# Nanobody variants against a Frigoribacterium DUF3887 domain-containing protein

Target, the DUF3887 domain-containing protein: MTATPTDLGARTEELFRLLADDDVAAVRSRMTPGTARALTPERLDGVWKQVVATTGPLRALRDTTATTRDGRNALARLLASRSTGTVVQTTLVHEAGEWTGRAAFDGQGRVTGLLIVEPGSTDLPF

Starting nanobody, numbered sequentially: QVQLQESGGGLVQPGGSLRLSCAASGFTFSGKSMSWVRQAPGEGREWVSYISGSDGRTYYADSVKGRFTIARDNVKNTLYLLMDSLKSDDTAVYYCARIWYYFLDSDGVKGNGVWGQGTQVTVSS

Every structure and binding outcome here was computed rather than measured.

## 1. Tyr59→His/Asp105→Ser

In the binder, CDR2's Tyr59 rested on target Ala96, while CDR3's Asp105 grazed the target around Thr35 and Thr112. The mutant's predicted binding was better than the starting design's, and it became the incumbent. His59 kept the packing and added a hydrogen bond to the Ala96 backbone, while Ser105 stayed peripheral. That bond may have helped, but neither replacement was tested alone.

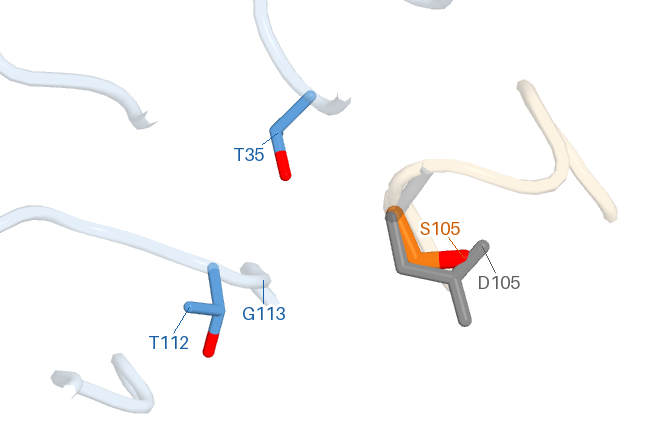
Asp105→Ser near target Thr35, Thr112 and Gly113, with the old side chain gray, the new orange and the target blue. These views use one predicted model apiece and draw its polar contacts as dashes; only those that persist from model to model count as bonds in the text.

## 2. Ile99→His/Ser105→Met

CDR3's Ile99 sat against target Gln50, Thr54 and Trp99, whereas Ser105 made little contact. The prediction was that these replacements would make binding far weaker, so the incumbent stayed. No reliable pose emerged. Polar histidine may have suited the site less than isoleucine did, although Met105 could also have been responsible.

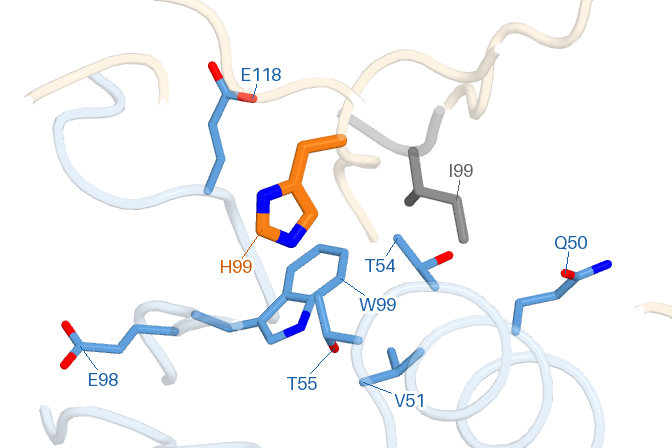
Ile99→His among target Gln50, Thr54 and Trp99.

## 3. Ile99→Phe/Phe103→Tyr/Leu104→Asn

Along with Ile99, this mutant changed CDR3's Phe103, which lay on target Leu115, Val117 and Pro125, and Leu104, which met target Leu39 and Leu114. It fell far short of the incumbent in the prediction and was dropped. Its placement was uncertain. Putting polar asparagine against leucines was one plausible cost.

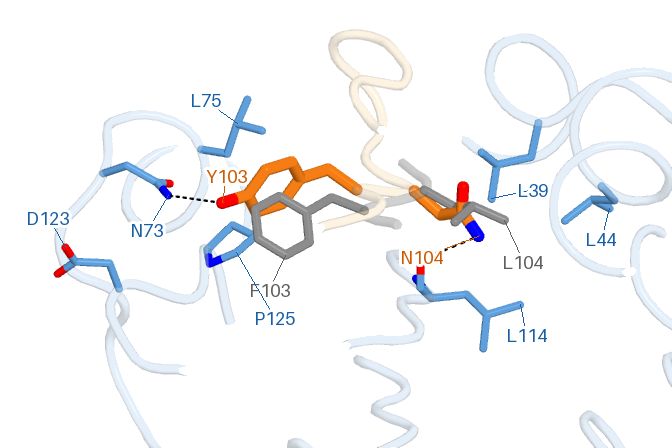
Leu104→Asn and Phe103→Tyr with target Leu39, Leu75, Leu114 and Pro125.

## 4. Leu104→Phe

Besides its side-chain packing, binder Leu104 shared a backbone hydrogen bond with target Leu114. With phenylalanine there, the modelled complex appeared far less stable than the incumbent's. No trustworthy pose was available, but this single replacement suggested that the site needed leucine's size and shape as well as its hydrophobicity.

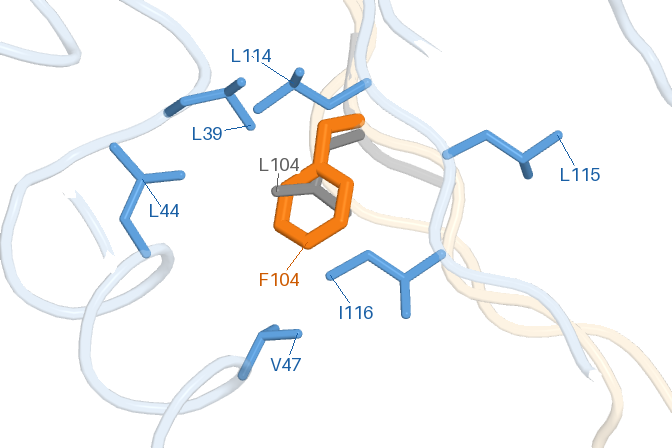
Leu104→Phe beside target Leu39, Val47 and Leu114.

## 5. Tyr50→Trp

CDR2's Tyr50 lay against target Thr55, Ala96 and Gly97. Tryptophan was predicted to give a far better binder, which became the incumbent. The larger ring left Thr55 and reached target Glu98 and Pro119, and this broader coverage probably helped. Framework Trp47 gained a backbone hydrogen bond with target Ala53, while binder Ser35 lost its bond to target Thr54.

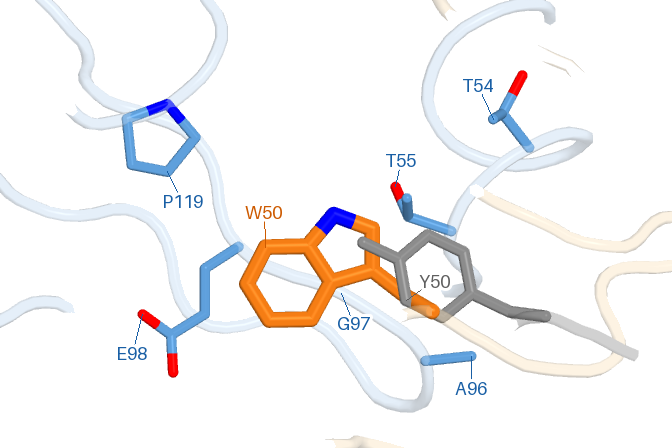
Tyr50→Trp with target Thr55, Ala96, Gly97, Glu98 and Pro119.

## 6. Ser33→Arg

CDR1's Ser33 only brushed target Glu118 and Pro119. Its replacement brought a steep decline in predicted binding and was not kept. Arg33 hydrogen-bonded to the backbone of target Glu98 and lay against Trp99 and Glu118, but binder Trp47 lost target Val52, Pro57 and Glu95. In this background, accommodating the long side chain may have disturbed the neighbouring packing.

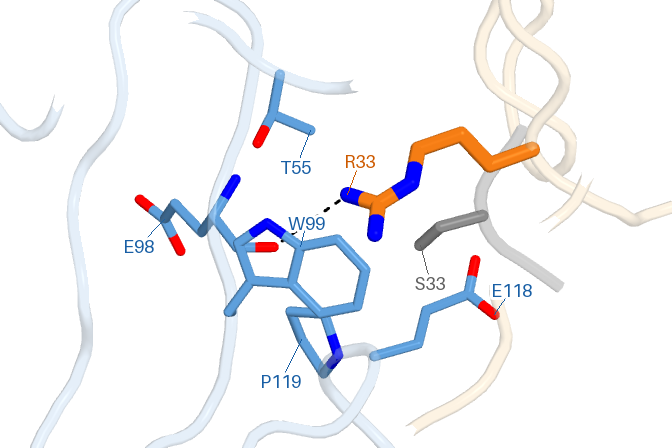
Ser33→Arg near target Glu98, Trp99 and Glu118.

## 7. Ser33→Arg/Trp50→Tyr/Asp107→Ser

Here Ser33 changed alongside Trp50, which covered target Ala96 to Glu98 and Pro119, and CDR3's Asp107, which skimmed target Ala38. Computed binding was judged far worse than the incumbent's. Arg33 formed a salt bridge with target Glu118, but Tyr50 reached only Thr55 and Ala96, and binder Trp47 lost its bond to target Ala53. The contacts did not single out a cause.

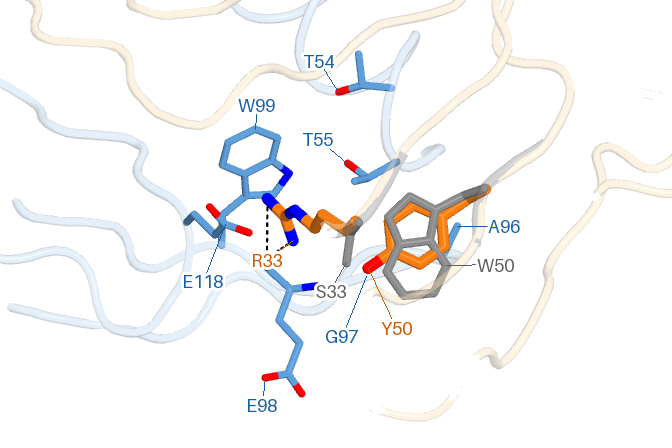
Trp50→Tyr and Ser33→Arg near target Thr55, Ala96 and Glu118, with the old binder laid onto the new pose.

## 8. Ser33→Arg/Phe103→Tyr

This mutant paired the Ser33 replacement with one at binder Phe103, then resting on target Leu115, Pro125 and Phe126. On this prediction, binding would be much weaker, and the incumbent remained. Tyr103 kept the same partners, while binder Trp47 again lost target Val52 and Pro57. The added hydroxyl apparently could not offset the cost of combining Arg33 with Trp50.

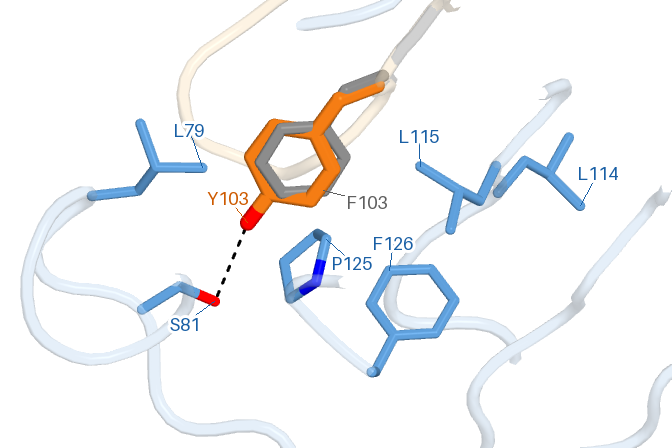
Phe103→Tyr against target Leu115, Pro125 and Phe126.

## 9. His59→Tyr/Ile99→Arg

Binder His59 lay along target Ala96 to Glu98 and hydrogen-bonded to the glutamate, while Ile99 touched target Trp99. With both replaced, the modelled binder greatly underperformed the incumbent. Tyr59 lost Glu98, Arg99 bonded to that residue's backbone, and binder Trp100 lost its backbone bond with target Glu118. A long, charged residue may have displaced CDR3, though the two effects were not separated.

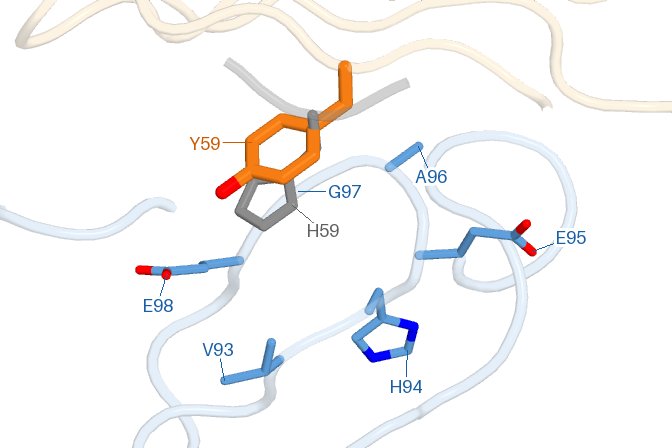
His59→Tyr beside target Ala96, Gly97 and Glu98.

## 10. Tyr101→Leu/Ser105→Arg/Gly108→Lys

In CDR3, Tyr101 leaned on target Val117, Ser105 was peripheral, and Gly108 grazed target Ala38, Leu39 and Arg43. The mutant's predicted complex appeared less stable, and it was set aside. Leu101 retained Val117, but neither new basic residue found a firm partner. Binder Val109 lost target Arg43, possibly because the added positive charge repelled that arginine.

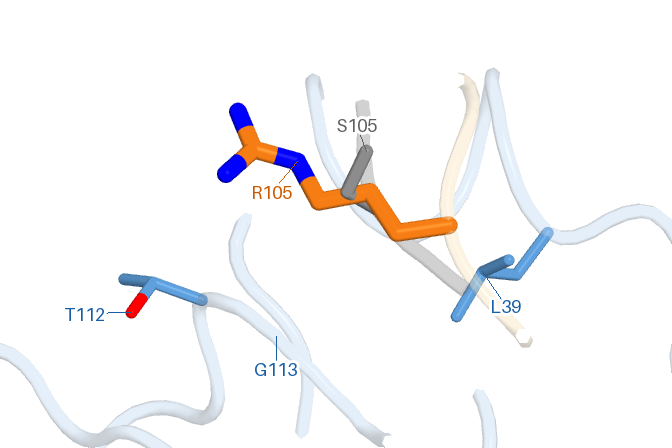
Ser105→Arg near target Leu39, Thr112 and Gly113.

## 11. Leu104→Phe/Ser105→Ile/Val109→Tyr

Binder Leu104 nestled among target Leu39, Val47 and Leu114, next to the loosely engaged Ser105, while Val109 met target Arg43 and Val47. The replacements were predicted to leave a far poorer binder than the incumbent. Phe104 hardly reached the target and lacked the backbone bond to Leu114, Ile105 added little, and Tyr109 kept only Val47. As in mutant 4, the ring at 104 probably fitted badly.

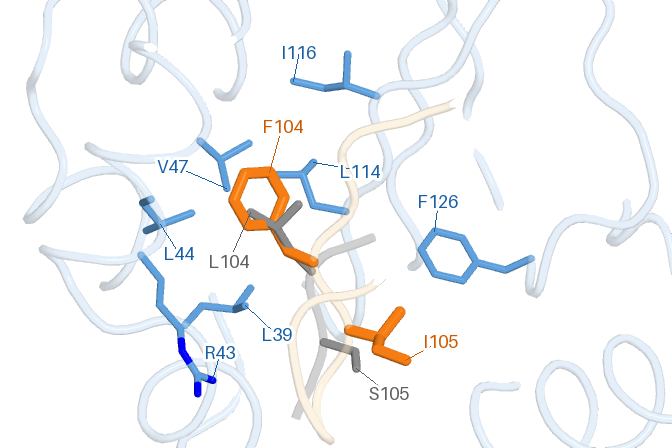
Leu104→Phe and Ser105→Ile with target Leu39, Val47, Leu114 and Phe126.

## 12. Ser33→Arg/Trp50→Tyr/Phe103→Tyr

In the incumbent, Ser33 lay near target Glu118, Trp50 covered the target's Ala96 loop, and Phe103 met target Leu115, Pro125 and Phe126. Changing all three improved predicted binding, and the mutant became the incumbent.

Arg33 formed a salt bridge with target Glu118 and bonded to the Glu98 backbone. Tyr50 regained target Thr55, Tyr103 traded target Phe126 for Leu75 and Val117, and binder Ser35 recovered its bond to target Thr54. Mutant 8 differed only in having Trp50, so the smaller tyrosine was preferred in this combination, perhaps because it let Arg33 settle.

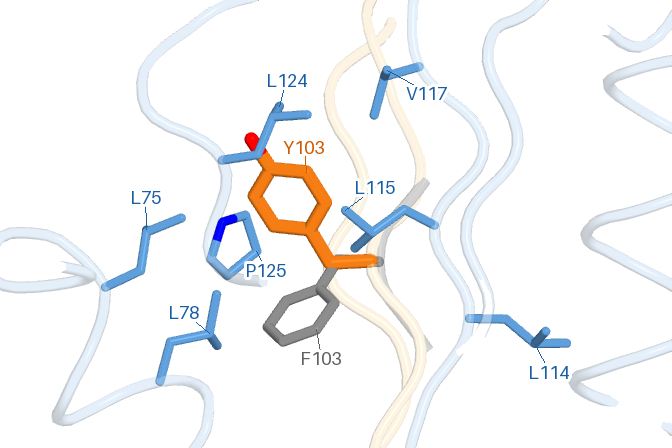
Phe103→Tyr among target Leu75, Leu115, Val117 and Pro125.

## 13. Arg98→Ile/Tyr101→Lys

CDR3's Arg98 made a salt bridge with target Glu118, and Tyr101 rested on target Val117. The mutant's modelled binding was judged far worse than the incumbent's. Lys101 still touched Val117, but Ile98 had no consistent partner. Losing the charge pair was a likely cause, though losing the aromatic ring may have contributed.

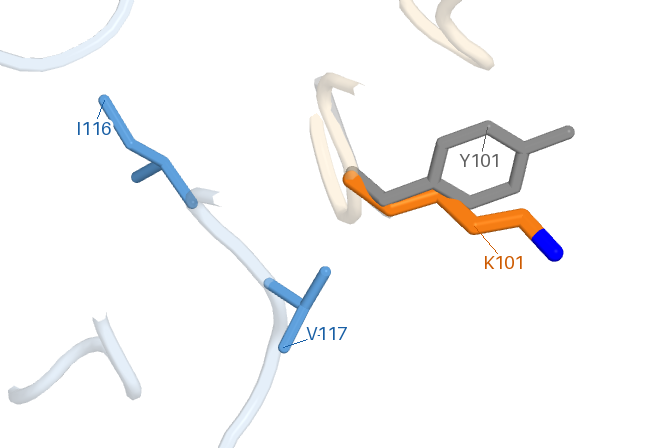
Tyr101→Lys beside target Ile116 and Val117.

## 14. Ile99→Phe

Binder Ile99 once more sat against target Gln50, Thr54 and Trp99. Phenylalanine was predicted to weaken binding greatly and was not adopted. The ring kept only Gln50. Framework Val37 and Trp47 lost target Thr54, and framework Trp115 lost target Gln50, suggesting that the extra bulk pushed the framework off this helix despite new contacts from binder Tyr102.

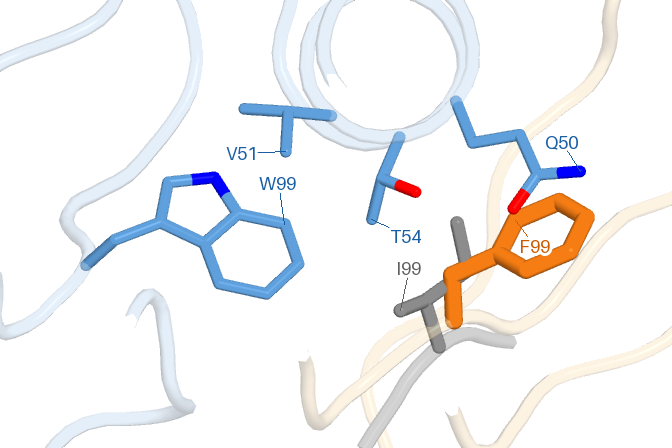
Ile99→Phe with target Gln50, Val51, Thr54 and Trp99.

## 15. His59→Leu/Ser105→Tyr/Asp107→Tyr

Binder His59 hydrogen-bonded to the backbone of target Ala96, while Ser105 and Asp107 made only glancing contacts. Predicted binding declined sharply, and the incumbent stood. Both tyrosines settled on target Leu79, but Leu59 merely brushed target Glu95. The new peripheral packing may not have repaid the loss of histidine's contacts.

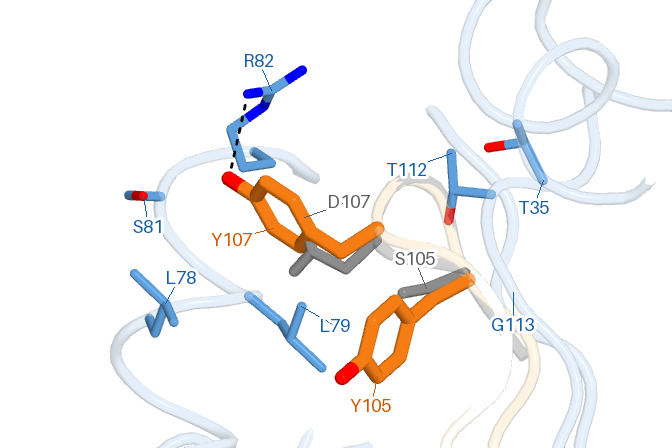
Ser105→Tyr and Asp107→Tyr near target Thr35, Leu79 and Thr112.

## What the predictions favored

The best design was mutant 12, which carried Ser33→Arg/Tyr59→His/Phe103→Tyr/Asp105→Ser relative to the start. It was predicted to bind far better than the start, with a confidently modelled interface.

Final sequence: QVQLQESGGGLVQPGGSLRLSCAASGFTFSGKRMSWVRQAPGEGREWVSYISGSDGRTHYADSVKGRFTIARDNVKNTLYLLMDSLKSDDTAVYYCARIWYYYLSSDGVKGNGVWGQGTQVTVSS

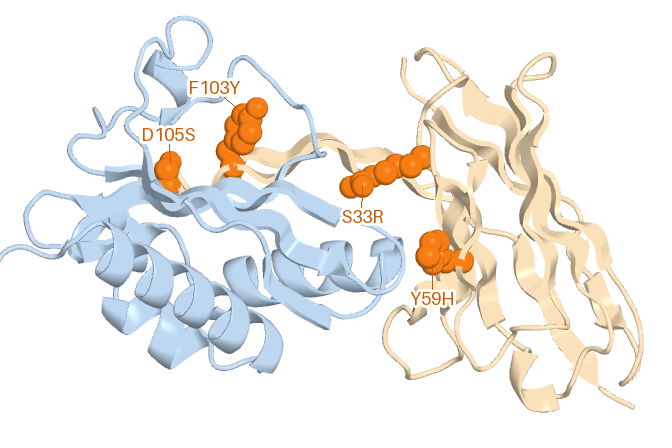
The final complex, with the target pale blue, the binder pale orange and side chains that differ from the start as orange spheres.

The predictions favored a CDR3 running along the target's strand, with backbone hydrogen bonds from binder Trp100, Tyr102 and Leu104 to target Glu118, Ile116 and Leu114. Branched aliphatic side chains suited binder positions 99 and 104, and aromatic rings at 101 to 103 covered hydrophobic surface. Binder Arg33 and Arg98 supplied positive charge for target Glu118. Binder Ser35, Val37 and Trp47 held the helix around target Thr54, while His59 offered a hydrogen bond to the target's Ala96 loop.

The preferred ring at binder position 50 depended on context: tryptophan with Ser33 and Phe103, but tyrosine with Arg33 and Tyr103. The clearest things to avoid were phenylalanine at 99 or 104 and Arg33 together with Trp50. Polar residues at 99 or 104, removal of Arg98 and bulkier residues at 105 and 107 to 109 were also disfavored, though only tested alongside other replacements.